The target is a bacterial glutaredoxin domain-containing protein. The site runs across its beta strands and the flanking helices and loops, and includes hydrophobic side chains, exposed backbone and an aspartate.

Target sequence: MPPIDVLILTQDYCGFCEEARAVFQRLTREFPLSIAILDINSPEGQELAARGGVLFPPGVFIGGEPFCYGRPSEQKIRREMERRLSRSP

The binder is a nanobody (VHH) of 125 residues, starting from this sequence: QVQLVESGGGLVQPGGSLRLSCAASGFYFFVHHMNWVRQPPGKGLEWVSDIDPKNGKTTYADSVEGRFTIIRDNDKKMVYLQMTSLKTEDTAVYYCARGHYTIYRGRTTFVLDYEGQGTQVTVSS

Computed backbone of the complex, before any changes:
């Protein structure tokens, strides 16, 4: 089963970032995930935040595309994981 | 569109050296493991080396450790394989690959997603 690529823009002292990490960690029980973490304050993180319209962390990118930012919604993320898995040939 | 383009292969004598290059585009290079794999004549793919995007840690197959060095340049989105003390057994098509560790149901698996067209290395007297 091919993994779903996830990139999370985070920073230190960020409660929503911790919540997002926990959501994706729980989802690894159901979905094969490749999870990358990038500091939103790094040059690369700032560029991604700008391109993805991420106004405040965490920024979530799934399959290389901007998906959401701010307070995570496990239900919304789960639906996207399910959608991507059903489209995988 | 993900693209990996290998170059730098050729014919070399045993004991010689070559440096392979891999130009990457179409993905977030700096967050992905980069790898070299090879396919010797008449055989399946054999993993050669990996470089971690976070800390730059390198790992090698036992057959090449001490002779080959994987190098990444995030600014240029390039991966290199510096090969020395080449042996006839190193003859193969060498591929650059994007790799990562996948987590699923408490298991971590190393996965290679994409490969380039490869570059031929021939080590012969």

All structures and binding effects here come from computation, and none has been measured. Numbering is sequential along each chain and follows no antibody scheme. Substitutions are always in the binder, and are made on the best sequence so far, called the working design.

## Design 1: Y28N and Y104H

Binder Y28 rests against target L7, L48 and G64, while binder Y104 lies on target E30, F31 and P32. Introduced together, Y28N and Y104H give a predicted affinity that is severely compromised. No reliable bound arrangement emerges, so there are no new contacts to interpret. Losing hydrophobic surface at both ends of the site is a plausible cause, though either substitution could dominate. The starting sequence remains the working design.

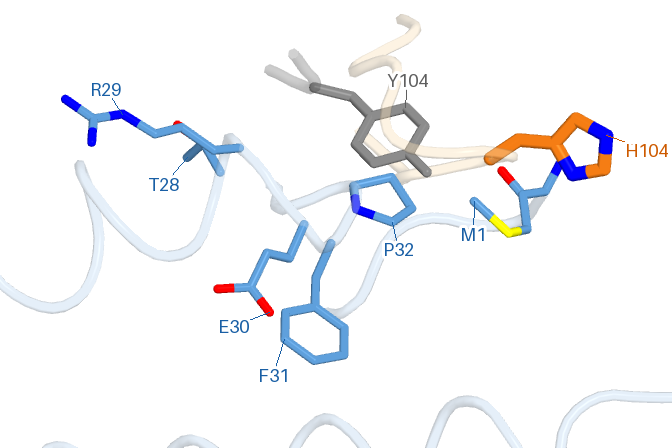
Y104H with the variant overlaid on the earlier pose, showing the old side chain in gray, the new one in orange, and target residues including E30, F31 and P32 in blue. These views use one predicted model apiece and draw its polar contacts as dashes; a bond that most other predictions lack is treated as absent in the text.

## Design 2: R98E and T102Y

Binder R98 forms a salt bridge with target D5, and binder T102 sits against target P3 and P32. Given R98E and T102Y, predicted binding drops sharply. Again the complex cannot be modelled with confidence. Glutamate would be expected to repel D5, and tyrosine may be too large for the space by the prolines, but the effects cannot be separated. Neither is kept.

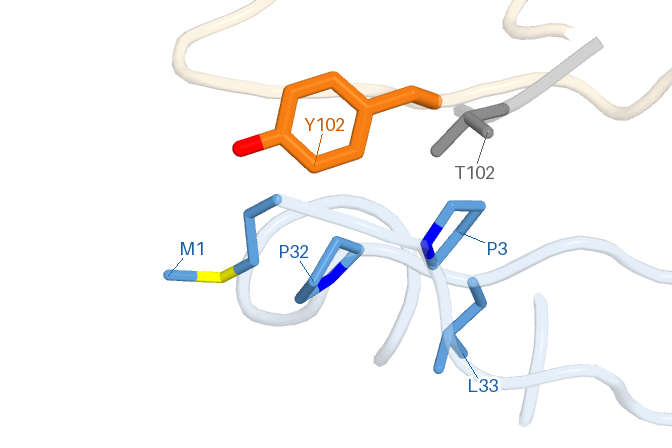
T102Y beside target M1, P3, P32 and L33.

## Design 3: T102V

Here T102V alone changes the threonine that meets target P3 and P32. Of the two, the working design and the variant, the better predicted binder is the variant, by a wide margin. Valine touches the same prolines, while binder H100 loses its contact with target P3. Valine has nearly the shape of threonine, with a methyl in place of the hydroxyl, so it probably suits the nonpolar proline rings without needing more room. T102V joins the working design.

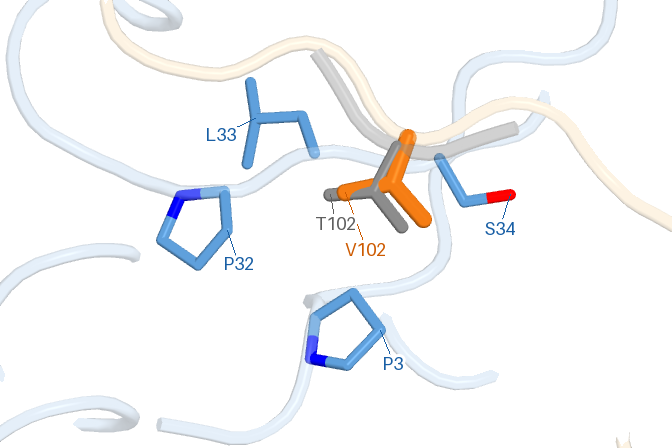
T102V with target P3, P32, L33 and S34.

## Design 4: R105G

Binder R105 makes a backbone-to-backbone hydrogen bond with target T28. Removing its side chain with R105G gives a computed affinity that is essentially conserved. Glycine makes the same bond, which suggests that the arginine side chain adds little. The working design keeps R105.

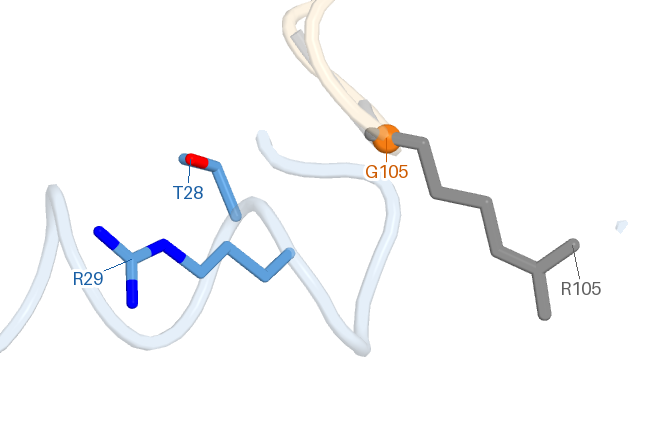
R105G next to target T28 and R29.

## Design 5: R105W

R105W puts a large aromatic on the same residue, whose main chain bonds to target T28. With this substitution, modelled binding falls steeply. The hydrogen bond survives, and the tryptophan now also leans on target R29, so the contacts alone do not explain the loss. Perhaps the rigid ring is harder to accommodate than a flexible or small residue. The substitution is discarded.

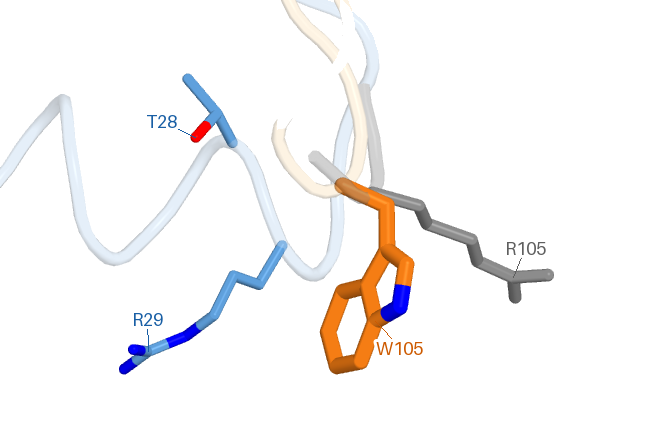
R105W next to target T28 and R29.

## Design 6: V102L

V102L lengthens the side chain lying against target P3 and P32. Between the working design and this variant, the predictions strongly favor the working design. Leucine still reaches both prolines, but binder Y104 loses its contact with target M1. A likely reading is that the larger, differently branched side chain displaces the binder loop, so being hydrophobic is not enough here. V102 stays.

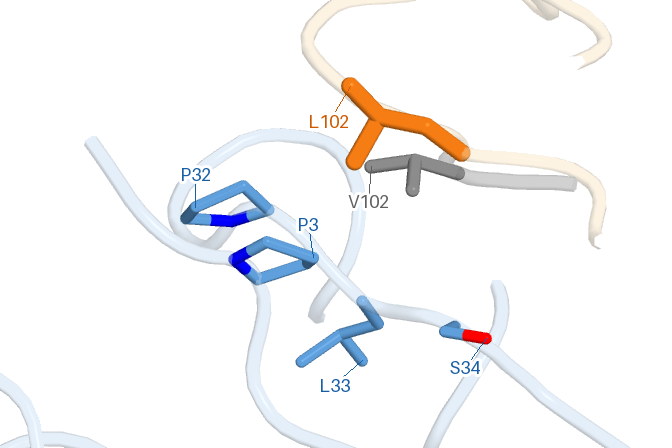
V102L with target P3, P32, L33 and S34.

## Design 7: V31L and H100A

In the working design, V31 touches target L7, A36 and L38, and H100 both rests on and hydrogen bonds to target S34. Introducing V31L and H100A leaves predicted affinity about where it was. Leucine keeps L7 and A36 but not L38, and alanine only grazes S34. The histidine's hydrogen bond seems dispensable, unless the two changes offset each other. Neither is carried forward.

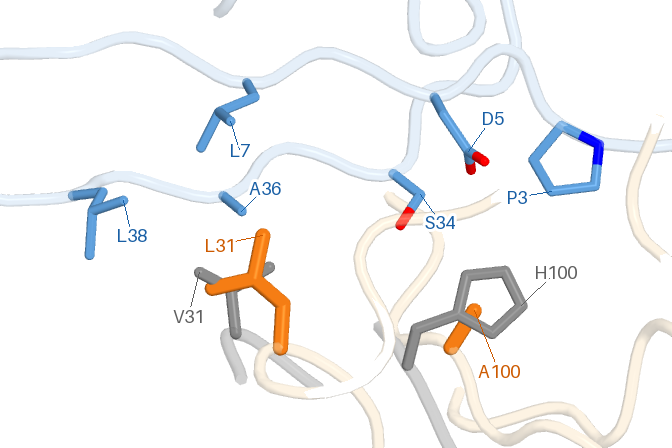
V31L and H100A among target P3, D5, L7, S34, A36 and L38.

## Design 8: I103D and Y104W

Binder I103 contacts target T28 and pairs its backbone with that of target L33, while binder Y104 covers target M1, E30, F31 and P32. Given I103D and Y104W, computed binding stays level. Aspartate preserves the contacts of isoleucine, and tryptophan retains all of tyrosine's except E30. This suggests that position 103 works mainly through its backbone and that 104 accepts another large aromatic. The working design is unchanged.

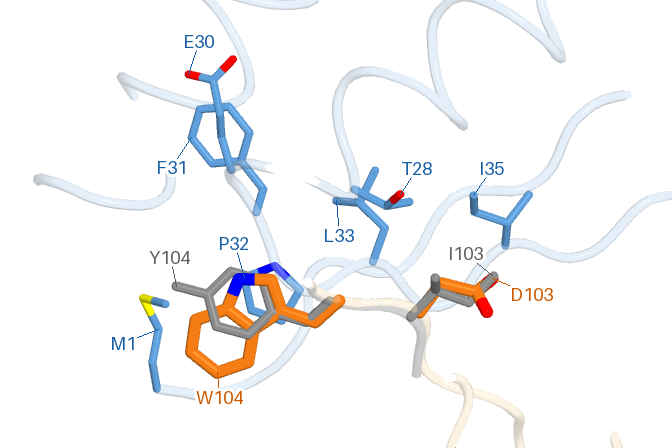
Y104W and I103D with target residues including M1, T28, F31, P32 and L33.

## Design 9: I103S and R105N

I103S and R105N place small polar side chains on the residues that hydrogen bond to the target backbone at L33 and T28, respectively. Of the working design and the variant, neither is predicted to be the clearly better binder. Both bonds persist, and serine still touches T28. Main-chain bonds need no particular side chain, which probably accounts for the tolerance. The pair is not adopted.

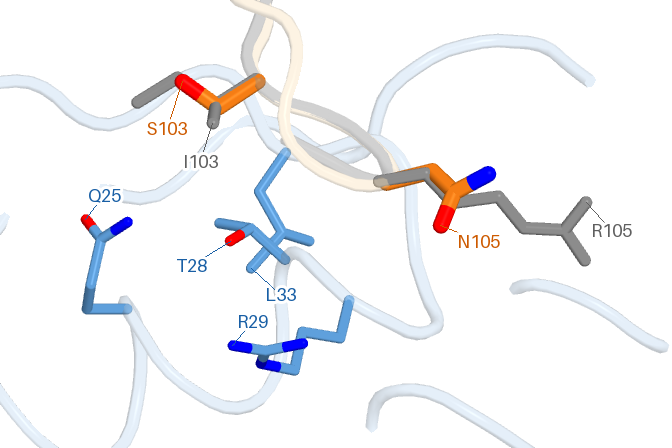
I103S and R105N with target Q25, T28, R29 and L33.

## Design 10: I103E

I103E puts a glutamate where isoleucine meets target T28 and bonds to the backbone of L33. The resulting affinity is predicted to be conserved. Glutamate keeps those contacts and adds a hydrogen bond to target Q25. Such a bond may bring little net benefit because both partners could otherwise bond to water. I103 remains in the working design.

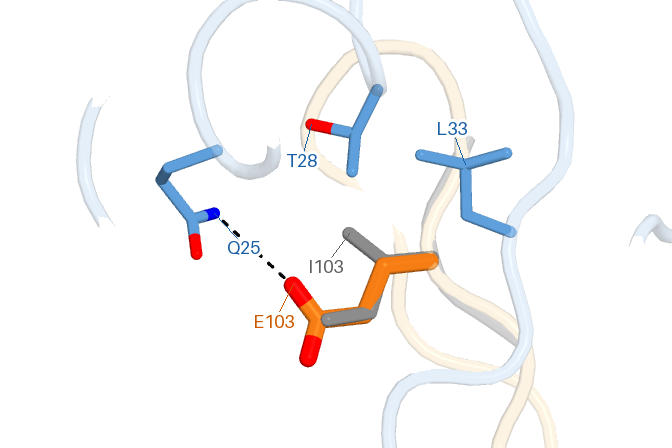
I103E with target Q25, T28 and L33.

## Design 11: V102M

V102M replaces the valine on target P3 and P32 with a longer, unbranched side chain. Given this change, predicted binding drops. Methionine contacts the same prolines, so no lost partner accounts for the result. As with leucine, excess size is the likely problem, and methionine's flexibility may be why its penalty is milder. Valine is retained.

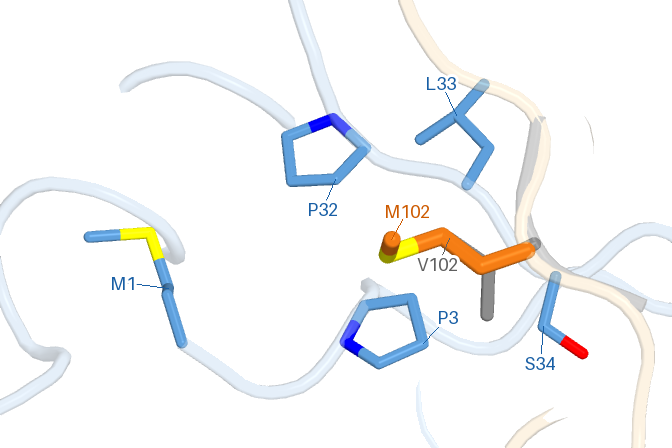
V102M with target M1, P3, P32, L33 and S34.

## Design 12: Y28F and H100R

Binder Y28 lies against target L7, L48 and G64, and in the working design it hydrogen bonds to the G64 backbone. Binder H100 touches and hydrogen bonds to target S34. Of the working design and the variant with Y28F and H100R, the better modelled binder is the variant.

Phenylalanine gives up the bond to G64 but keeps the packing and adds target F61. Arginine loses the histidine's hydrogen bond, lies along target P3, D5 and S34, and forms a salt bridge with D5. Binder Y101 also gains a backbone hydrogen bond to target S34. Better hydrophobic fit and added charge pairing are both plausible contributors, and neither is isolated. Both substitutions enter the working design.

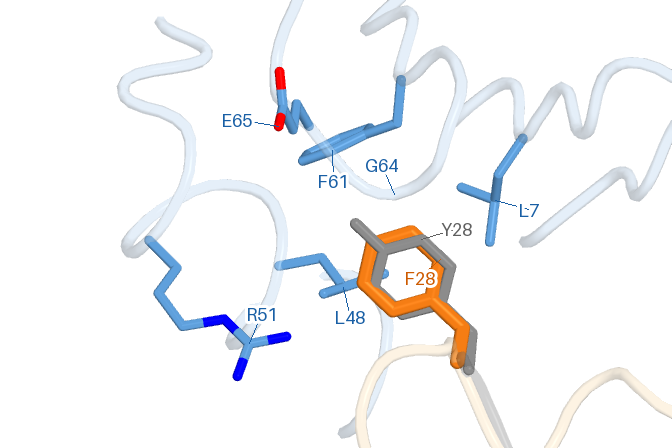
Y28F with target residues including L7, L48, F61 and G64.

## Design 13: F30L and Y104P

Binder F30 sits on target L38, E44 and L48, and binder Y104 on target M1, E30, F31 and P32. Together, F30L and Y104P give a computed affinity that is badly compromised. The variant has no dependable placement on the target. Both changes remove an aromatic ring, and proline might also distort the backbone between the hydrogen-bonding binder residues 103 and 105, but the share of each is unknown. Both are dropped.

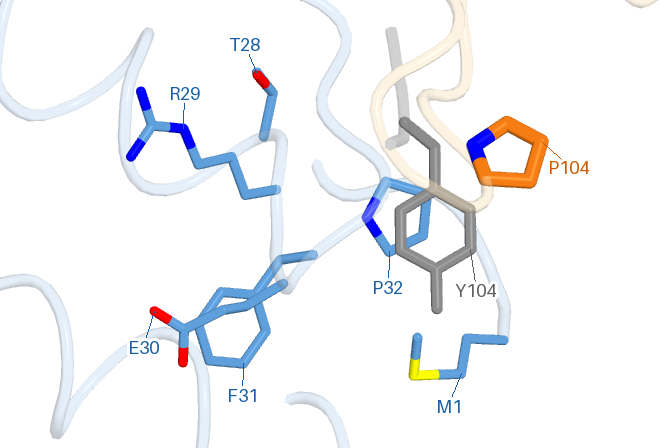
Y104P with the variant overlaid on the earlier pose, near target residues including M1, E30, F31 and P32.

## Design 14: Y104F

Y104F removes just the hydroxyl from the ring covering target M1, E30, F31 and P32. Predicted binding holds steady. Phenylalanine touches the same residues, so the ring appears to be what matters. That fits the tolerance of tryptophan and the poor showing of the pairs containing the smaller histidine or proline. The working design keeps Y104.

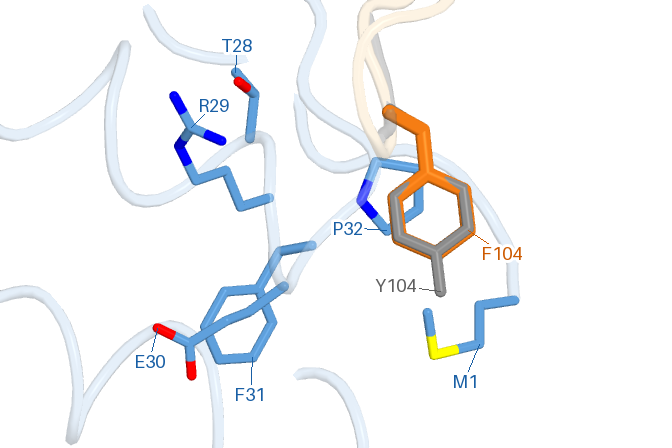
Y104F with target residues including M1, E30, F31 and P32.

## Design 15: H32F and I103Y

Binder H32 only brushes target D5 and S34, while binder I103 touches target T28 and bonds to the L33 backbone. Between the working design and the variant with H32F and I103Y, the predictions favor neither. Phenylalanine makes marginal contact with D5, and tyrosine adds target I35 to the existing contacts at 103. Once more, an extra side-chain contact there seems to bring little. Neither substitution is taken from this design.

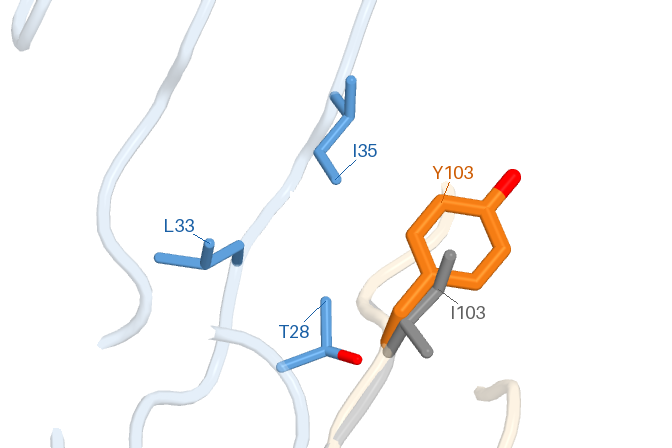
I103Y with target T28, L33 and I35.

## Design 16: H32F and R100K

H32F, at the fringe of target D5 and S34, is now paired with R100K, which replaces the arginine lying along target P3, D5 and S34 and salt bridging to D5. Introduced into the binder, the pair gives an improved predicted affinity.

Lysine keeps the salt bridge and the contacts with P3 and S34, while binder F32 takes over the packing against D5. Binder D113 also ends up near D5, a potentially unfavorable meeting of like charges. Since H32F brings no gain alongside I103Y, the benefit may come from lysine or from the combination, with the slimmer lysine leaving room for the ring. Both are carried forward.

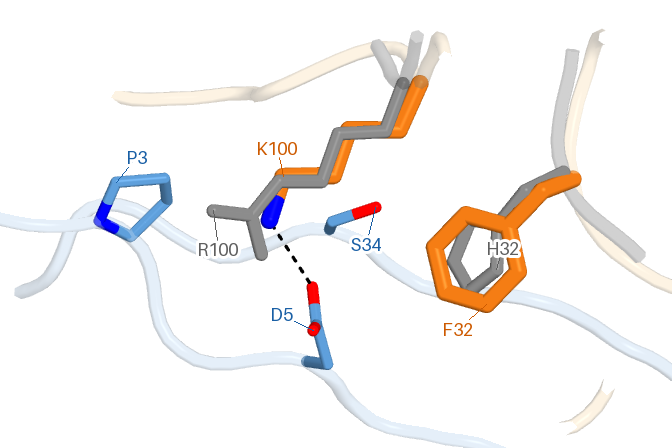
R100K and H32F with target P3, D5 and S34.

## Design 17: R98D

R98D reverses the charge of the arginine paired with target D5. Given this substitution, modelled binding drops heavily. Aspartate makes no stable contact with the target, and the effects spread: binder F28 loses target L48, F30 loses target L38, and K100 loses target P3, while binder F27 settles onto target L48, R51 and F61. The R98 salt bridge probably helps position the whole binder, and K100 apparently cannot stand in for it. R98 stays.

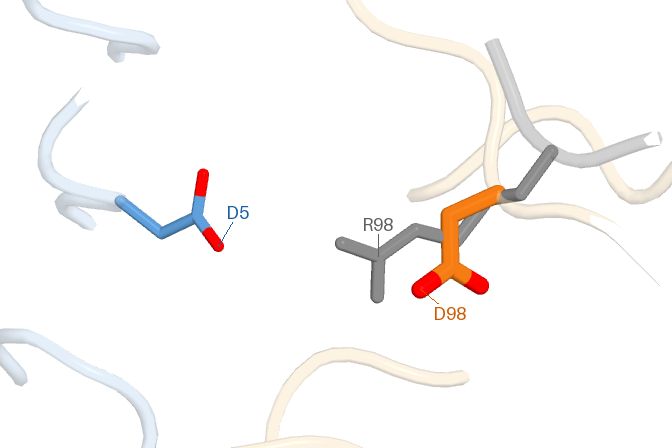
R98D with target D5.

## Design 18: F30M and R98Y

F30M replaces the ring on target L38, E44 and L48, and R98Y replaces the arginine bridging to target D5. Of the two sequences, the working design is by far the better predicted binder. Methionine retains only E44, and tyrosine finds no lasting partner. Binder F27 moves onto target L48, F61 and G64, as F28 loses target L48 and F61 and K100 loses target P3. The resemblance to R98D points to the missing salt bridge, although F30M may add to the loss. Neither is kept.

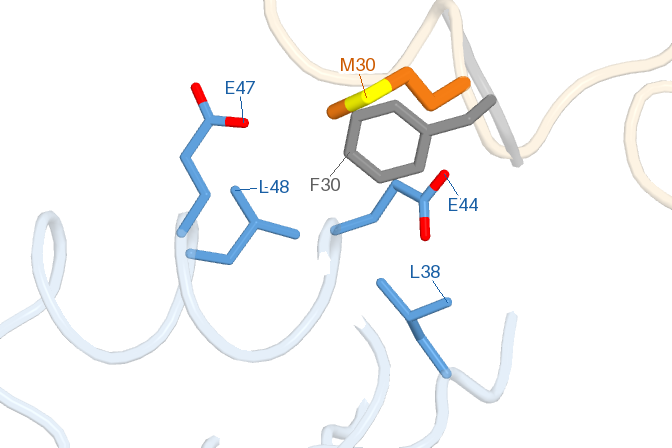
F30M with target L38, E44, E47 and L48.

## What this target wants from a binder

The best sequence overall is design 16, which carries Y28F, H32F, H100K and T102V relative to the start and is predicted to bind far better.

Its sequence: QVQLVESGGGLVQPGGSLRLSCAASGFFFFVFHMNWVRQPPGKGLEWVSDIDPKNGKTTYADSVEGRFTIIRDNDKKMVYLQMTSLKTEDTAVYYCARGKYVIYRGRTTFVLDYEGQGTQVTVSS

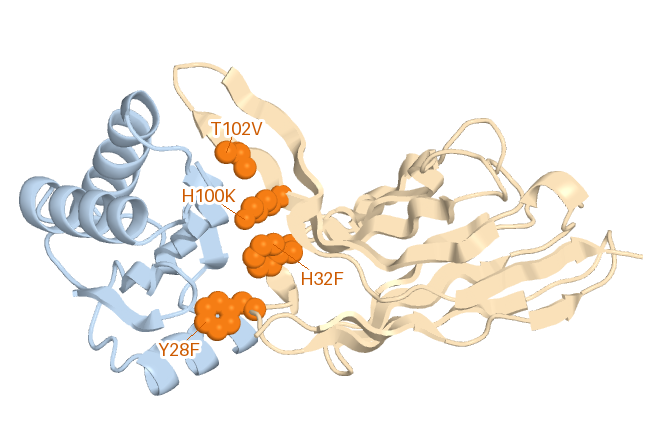
The whole final complex, with the target in pale blue, the binder in pale orange, and the side chains that differ from the start as orange spheres.

The predictions favor a compact, beta-branched, nonpolar residue at binder position 102, against target P3 and P32. Valine does better there than polar threonine or the longer leucine and methionine. They also favor positive charge facing target D5: arginine at binder position 98, whose replacement always accompanies a large predicted loss, supported by lysine at 100 in combination with phenylalanine at 32.

Aromatic rings supply much of the remaining modelled interface. Binder F28 and F30, with V31 beside them, cover the hydrophobic patch around target L7, L38, L48 and F61, and a large aromatic at binder position 104 covers target M1, F31 and P32. The case against smaller residues at 28, 30 and 104 rests on paired substitutions, so it is less certain for each position alone.

Binder positions 103 and 105 appear to contribute mainly backbone hydrogen bonds, to target L33 and T28, and accept varied side chains. The changes that the predictions most clearly disfavor are tryptophan at 105, extra bulk at 102 and loss of the arginine at 98.